Engineer: The target is a biotin/lipoyl-binding protein from Shewanella, possibly a single domain of it.

Target sequence: MAEQVEVKIPGSVWKVLVEVGDKVEAGDVLFILEVMKTEVPHEAPIAGEITKIFIGEGSIVDAQDPAIEIS

Starting nanobody, numbered sequentially along the chain: QVQLVESGGGLVQAGGSLRLSCAASGSYDLFLEGGWYRQAPGKQRELVATITNASRTDYADSVKGRFTISRDNAKNTVYLQMNSLKPEDTAVYYCRHDLWGDGRVYDYWGQGTQVTVSS

Computed backbone of the complex, before any changes:
Amino acid sequence: MAEQVEVKIPGSVWKVLVEVGDKVEAGDVLFILEVMKTEVPHEAPIAGEITKIFIGEGSIVDAQDPAIEIS
Amino acid sequence: QVQLVESGGGLVQAGGSLRLSCAASGSYDLFLEGGWYRQAPGKQRELVATITNASRTDYADSVKGRFTISRDNAKNTVYLQMNSLKPEDTAVYYCRHDLWGDGRVYDYWGQGTQVTVSS
């Protein structure tokens, strides 16, 4: 079953460190959000393969927006 | 407060191999991305290879199939294995890391190591 990783708080996407097809482990950093001059890493909650990426570098995002799907 | 120290450069014959190391010393919380860049005399610095926290690697087209980037987390060290070296690989090679600590990403560079490939 697929797991959607959600954005934790509003901000802009500074860097996306994965691409579709990559395998990740729980705790791997998937993307980094910029919020008020701080950087907030978002980690994989489970191991799996990246199947979808809904965000891009520079995207403006809100809390609970889907960011990345892992299956 | 973090220093990157490159090693492994030198003079080698065409067709030979070298392994560059980039050791991070100092205090940080997360390794986000590391990589190698090179600059030949009279040319702009160019990206050679990168590796991310999730072990995603990327390579410049000119080195694909010949160079391999890797990381040893226990030693805080990123490596560049360079095989089938050519004279056009001659350059100063610099490592770069993006490291996260205290809510911020910091960008660090090494001082560079010379690689010279003789024909």

Analyst: All structures and outcomes here are computed, with effects judged by comparing predicted interfaces, and none is measured.

Engineer: What does Ala54Tyr+Asp98Ser do to the nanobody?

Analyst: It ranks lower than the starting design and has no reliable pose. Ala54 in CDR2 rested on target Asp28, and Asp98 in CDR3 formed a salt bridge with target Lys15. Tyrosine may crowd the first spot, while serine gives up the charge at the second.

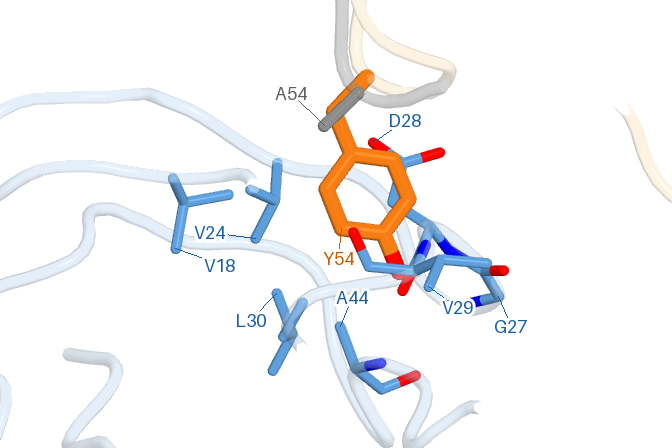
Ala54Tyr overlaid on the earlier pose near target Asp28 and Val29, with the old side chain gray, the new one orange and target residues blue. Only one of the repeated predictions is pictured each time, with dashes for its possible hydrogen bonds; only those that persist from model to model count as bonds in the text.

Engineer: And Leu32Ile+Arg56Tyr?

Analyst: A predicted loss, with the placement uncertain. Leu32 in CDR1 lay against target Val29 and Ile32, and isoleucine keeps that hydrophobic character. Arg56 in CDR2 paired with target Glu19 and Asp22, salt bridges that tyrosine cannot form.

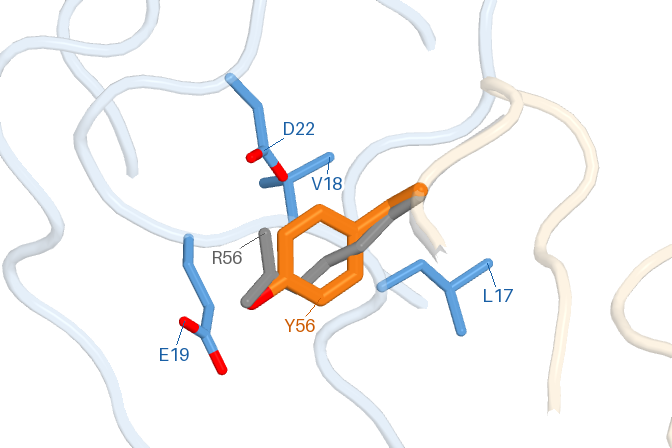
Arg56Tyr overlaid on the earlier pose beside target Glu19 and Asp22.

Engineer: How about Leu30Asp+Arg104Lys?

Analyst: This mutant underperforms in silico and isn't placed with confidence. Arg104 in CDR3 only grazed target Lys37 and Glu39. Leu30 in CDR1 covered target Pro41, so putting a charge against that nonpolar ring is the likelier cost.

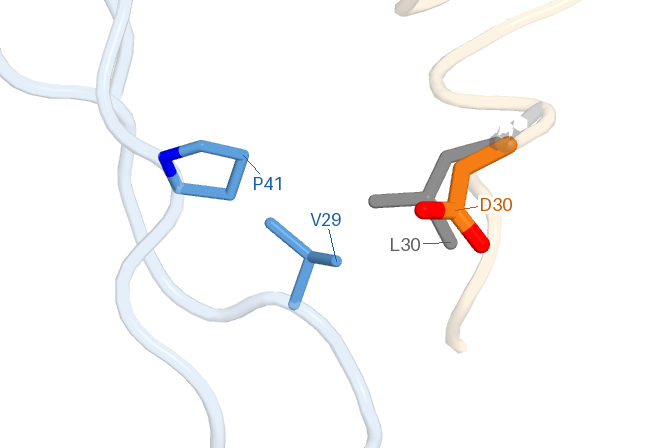
Leu30Asp overlaid on the earlier pose near target Val29 and Pro41.

Engineer: What about Leu30Lys+Glu33Gly+Ala54Ser?

Analyst: It ranks lower, with no dependable pose. Lysine brings a charge to the position facing target Pro41, glycine removes CDR1 Glu33's salt bridge to target Lys15, and serine adds a hydroxyl by target Asp28. Any of them could contribute.

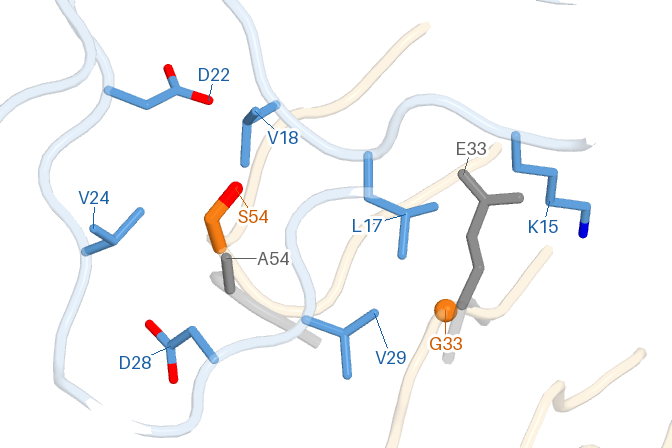
Ala54Ser and Glu33Gly with target Lys15, Asp28 and Val29.

Engineer: Asn53Tyr+Arg56Asn+Val105Arg?

Analyst: The result is a predicted loss, and the pose is unresolved. Asn53 in CDR2 hydrogen-bonded to the backbone of target Val29, and Val105 in CDR3 lay against target Trp14 and Glu39. Larger replacements may not fit there, and position 56 also loses its charge.

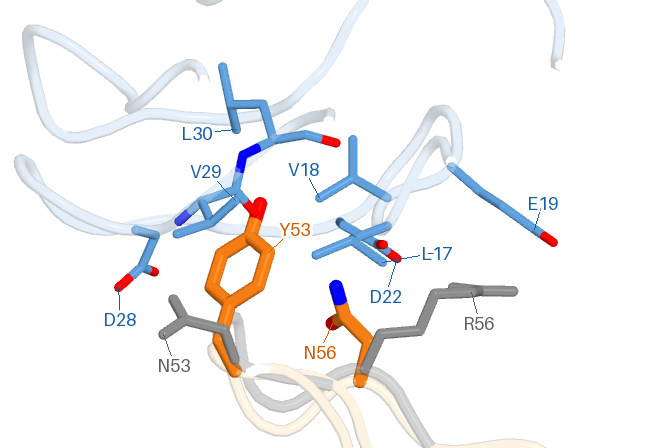
Asn53Tyr and Arg56Asn overlaid on the earlier pose near target Glu19, Asp22 and Val29.

Engineer: How does Tyr28Phe+Leu32Ile+Asn53Ser fare?

Analyst: It ranks far higher and becomes the current lead. Position 28 in CDR1 has no stable target contact either way. Ile32 still meets target Val29 and Ile32, and Ser53 keeps the hydrogen bond to that valine's backbone.

Elsewhere, Leu30 reaches target Glu43, while Glu33 loses its salt bridge and Arg56 leaves target Asp22. These contacts don't explain so large a gain, and no single mutation can take the credit.

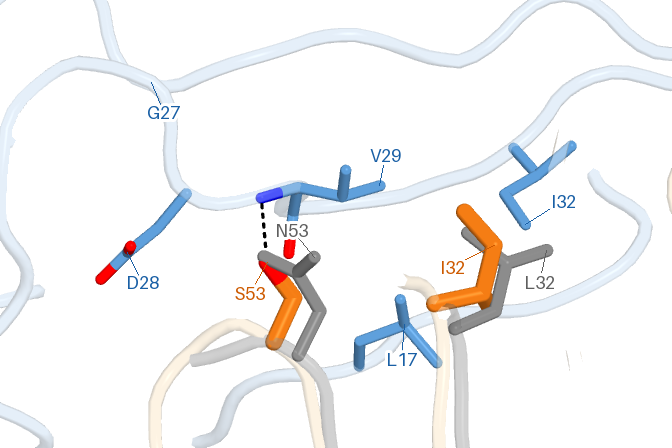
Leu32Ile and Asn53Ser beside target Val29 and Ile32.

Engineer: What does Ser53Asn+Arg56His do to that lead?

Analyst: It outperforms the lead in silico, and both mutations carry forward. The restored Asn53 makes the same hydrogen bond as serine. Arg56 had a salt bridge to target Glu19, whereas His56 lies against Glu19 and Asp22 and hydrogen-bonds to the latter. A compact polar ring may suit this acidic loop.

Glu33 also regains target Lys15, and Thr52 in CDR2 gains a hydrogen bond to the backbone of target Leu17. In exchange, Leu30 leaves target Glu43 and the binder's Ile32 leaves target Val29.

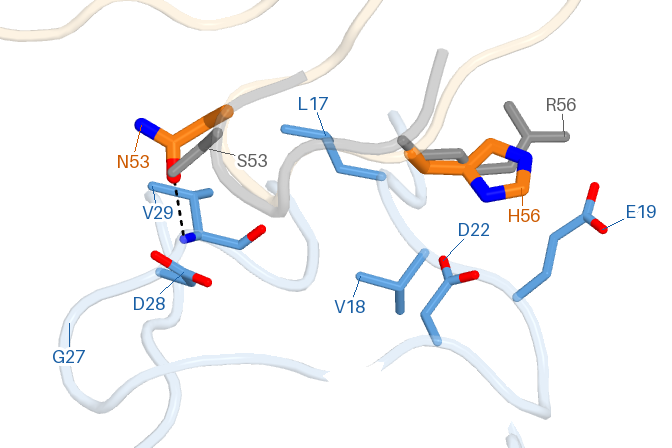
Arg56His and Ser53Asn with target Glu19, Asp22 and Val29.

Engineer: And Asp98Asn+Asp102Glu+Gly103Ala, all in CDR3?

Analyst: It ranks about level, so the current lead stays. Asp98 by now only brushes target Lys15, asparagine is similarly peripheral, and neither residue at 102 holds a contact. Ala103 keeps glycine's backbone hydrogen bond with target Glu39 and adds packing against target Thr38, with no net benefit here.

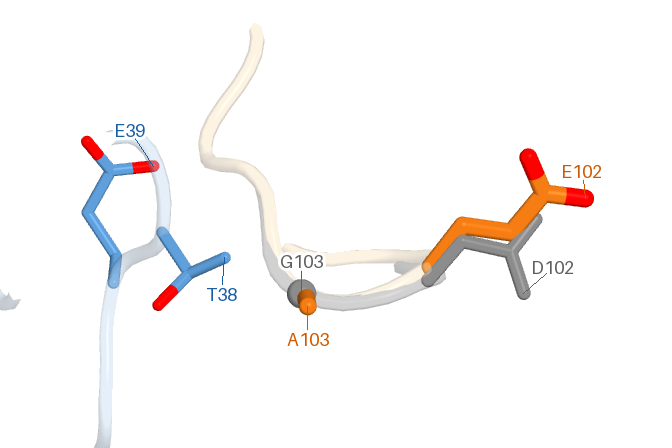
Gly103Ala and Asp102Glu near target Thr38 and Glu39.

Engineer: What happens with Leu30Gly+Trp100Tyr+Gly103Arg?

Analyst: A large predicted loss, with no trustworthy pose. Leu30 and CDR3's Trp100 both covered target Pro41, and the tryptophan hydrogen-bonded to the backbone of target Glu39. Shrinking both probably exposes the proline, and arginine may disturb the backbone pairing at 103.

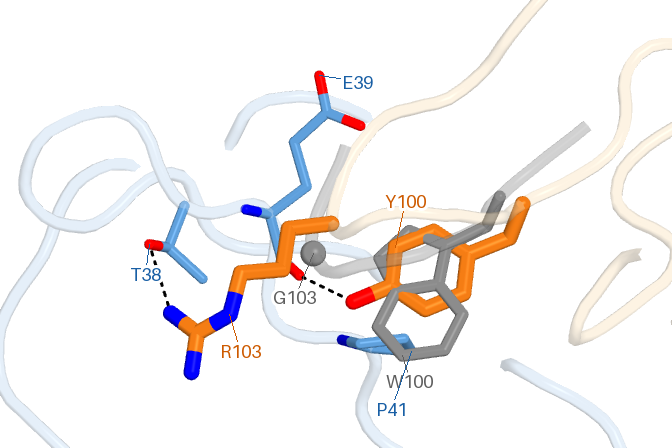
Trp100Tyr and Gly103Arg with target Thr38, Glu39 and Pro41.

Engineer: Asn53Ser+Trp100Asp+Asp102Glu?

Analyst: This one underperforms badly in silico, and its placement is doubtful. Ser53 and Glu102 were each tolerated in other combinations, which casts suspicion on Trp100Asp. It replaces the large ring over target Pro41 with a small acid close to target Glu39.

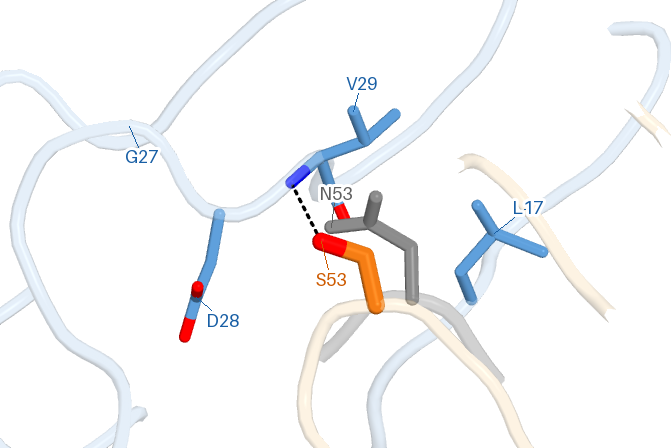
Asn53Ser near target Asp28 and Val29.

Engineer: How about Thr52Tyr+Asp98Glu+Gly103Ser?

Analyst: It ranks far lower, without a settled pose. Thr52 both touched target Leu17 and hydrogen-bonded to its backbone, a close fit that tyrosine may be too big for. The longer acid near target Lys15 and the serine by target Glu39 could also matter.

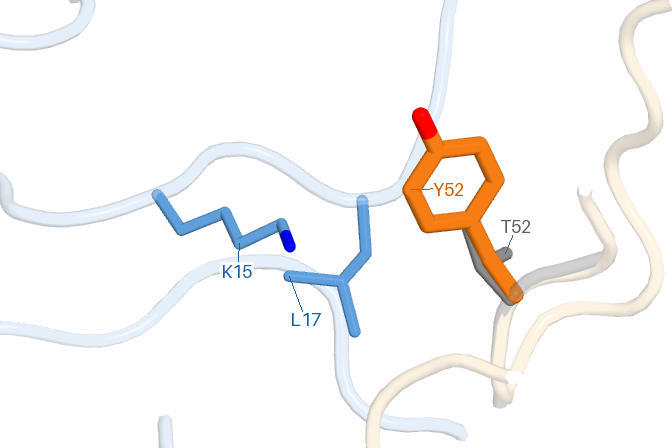
Thr52Tyr overlaid on the earlier pose beside target Lys15 and Leu17.

Engineer: And His56Arg+Trp100Phe?

Analyst: The predicted loss is large. Arg56 trades histidine's hydrogen bond for salt bridges to target Glu19 and Asp22, and also touches target Val18. Phe100 still covers target Pro41 but, lacking the indole NH, loses the hydrogen bond to target Glu39's backbone. Since earlier leads carried arginine, that missing bond is a plausible cause, though it isn't isolated.

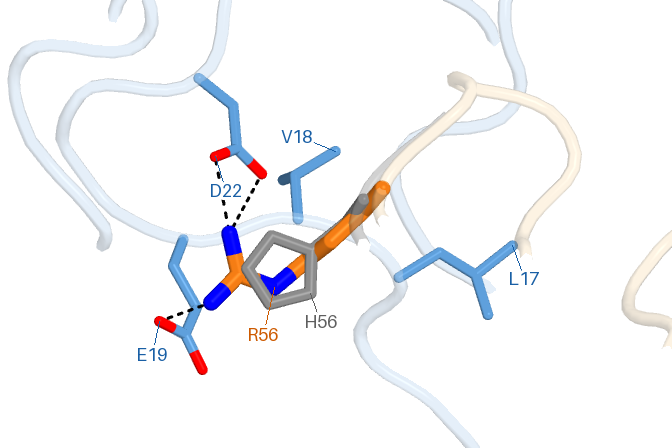
His56Arg with target Val18, Glu19 and Asp22.

Engineer: What about Ala54Ile+His56Arg+Val105Phe?

Analyst: It falls far below the current lead in silico, with an uncertain pose. Besides exchanging the histidine at target Asp22, it adds bulk against target Asp28 and Trp14. Those spots may only have room for smaller side chains.

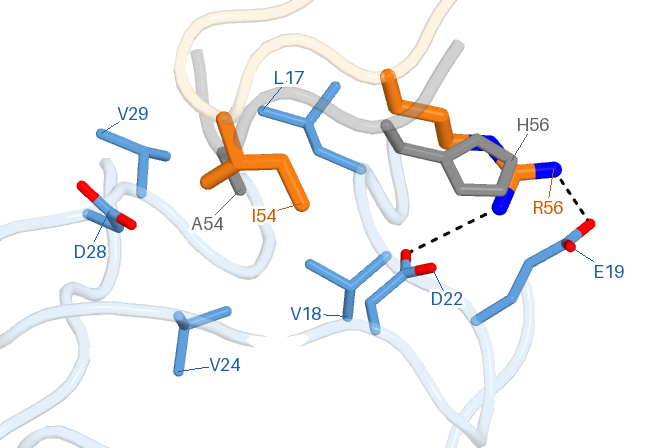
Ala54Ile and His56Arg near target Glu19, Asp22 and Asp28.

Engineer: Asp102Glu+Gly103Ala?

Analyst: There is essentially no predicted change, and the lead stands. Ala103 again adds contact with target Thr38, while Glu102 finds no steady partner. The same pair with Asp98Asn was also level, suggesting that the charge at 98 matters little in this background.

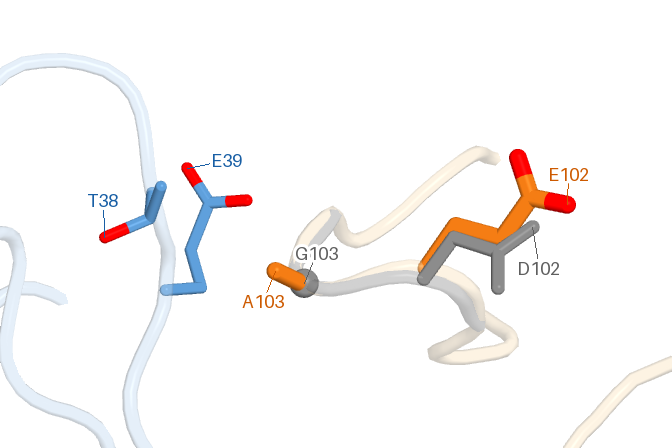
Gly103Ala and Asp102Glu beside target Thr38 and Glu39.

Engineer: How does Leu30Phe+His56Phe+Arg104Gly do?

Analyst: It ranks much lower and cannot be placed reliably. Phe56 can't hydrogen-bond to target Asp22, and glycine removes the salt bridge that Arg104 makes with target Glu39 in this lead. Phe30 stays hydrophobic but may be the wrong shape for target Pro41.

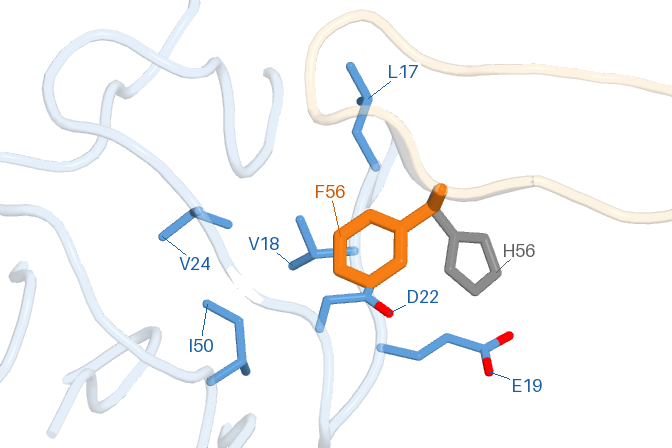
His56Phe overlaid on the earlier pose near target Glu19 and Asp22.

Engineer: And Leu30Gln+Thr52Leu+Gly103Ser?

Analyst: A steep predicted loss, with the pose in doubt. Glutamine puts a polar group at the position facing target Pro41, and leucine lacks the hydroxyl that probably links Thr52 to target Leu17's backbone. Serine's effect by target Glu39 can't be separated from theirs.

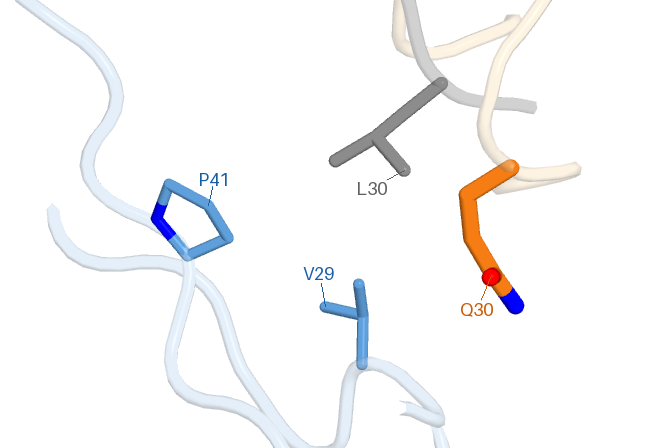
Leu30Gln near target Val29 and Pro41.

Engineer: What does Phe28Tyr+Gly101Ser+Gly103Ala give?

Analyst: A predicted gain, making this mutant the current lead. Positions 28 and 101 have no lasting target contact before or after. Ala103 packs against target Thr38 and keeps its backbone bond with target Glu39, but it did that in the level mutants too, so contacts alone don't explain the gain. Replacing glycines may stiffen CDR3 in a useful shape.

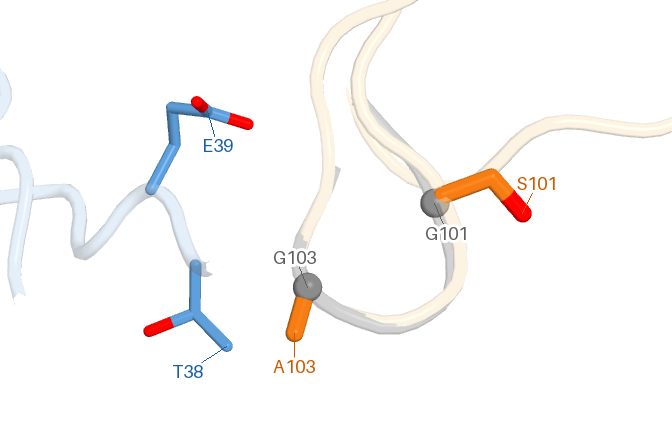
Gly103Ala and Gly101Ser near target Thr38 and Glu39.

Engineer: How about Leu30Ile+Asn53Pro?

Analyst: It underperforms the new lead in silico by a wide margin. Ile30 only skims target Pro41, where leucine sat firmly, which suggests that shape matters along with hydrophobicity. Pro53 has no hydrogen-bond donor, loses the link to target Val29's backbone and makes only glancing contact.

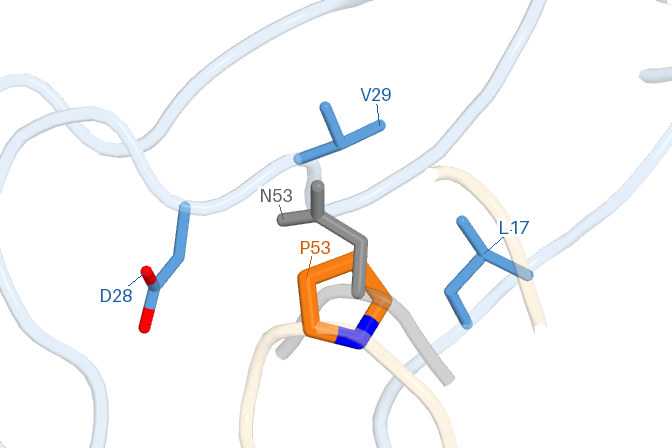
Asn53Pro beside target Asp28 and Val29.

Engineer: Glu33Asp+Thr52Met+Arg104Val?

Analyst: It ranks far lower, with no credible pose. The shorter Asp33 may struggle to reach target Lys15, and methionine lacks threonine's hydroxyl for target Leu17's backbone. Arg104 is only marginally in contact in this lead, so its replacement is harder to interpret.

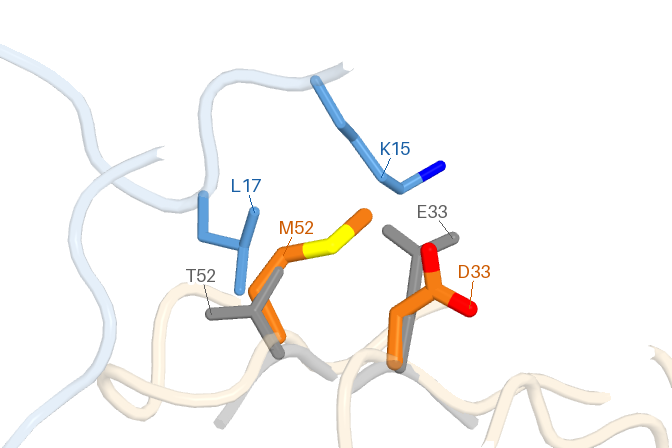
Thr52Met and Glu33Asp overlaid on the earlier pose near target Lys15 and Leu17.

Engineer: Which design comes out best overall?

Analyst: The current lead, which differs from the start by Leu32Ile+Arg56His+Gly101Ser+Gly103Ala. It ranks far higher than the starting nanobody, and its predicted interface is confident.

Final sequence: QVQLVESGGGLVQAGGSLRLSCAASGSYDLFIEGGWYRQAPGKQRELVATITNASHTDYADSVKGRFTISRDNAKNTVYLQMNSLKPEDTAVYYCRHDLWSDARVYDYWGQGTQVTVSS

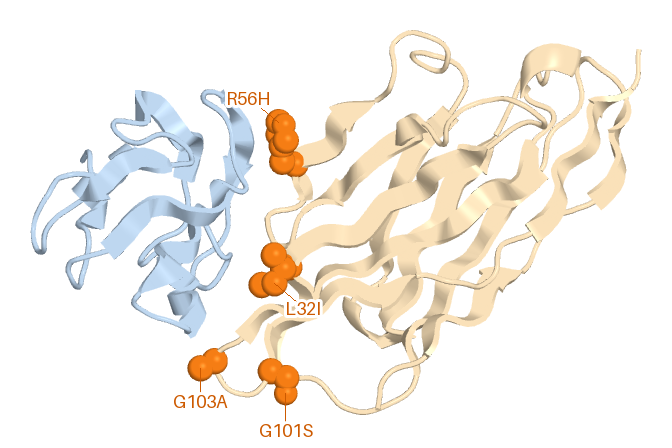
The final complex, with the target pale blue, the binder pale orange and side chains that differ from the start as orange spheres.

Engineer: So what does this target want from a binder?

Analyst: The predictions favor hydrogen bonds to its exposed backbone, surrounded by closely fitted packing. In CDR3, that means Trp100 bonding to target Glu39 and covering Pro41, a small residue at 103 pairing with Glu39's backbone, and Val105 against target Trp14.

In CDR2, they favor threonine at 52 for target Leu17, asparagine or serine at 53 for target Val29, alanine at 54 by target Asp28, and histidine at 56 for target Glu19 and Asp22. In CDR1, they favor Leu30 on target Pro41, isoleucine at 32 against target Ile32, and Glu33 opposite target Lys15.

They disfavor replacing Leu30 or Trp100, adding bulk at 52, 54 or 105, and putting proline at 53 or a side chain like phenylalanine or tyrosine at 56. Because the mutations came in groups, these preferences for individual positions remain inferences.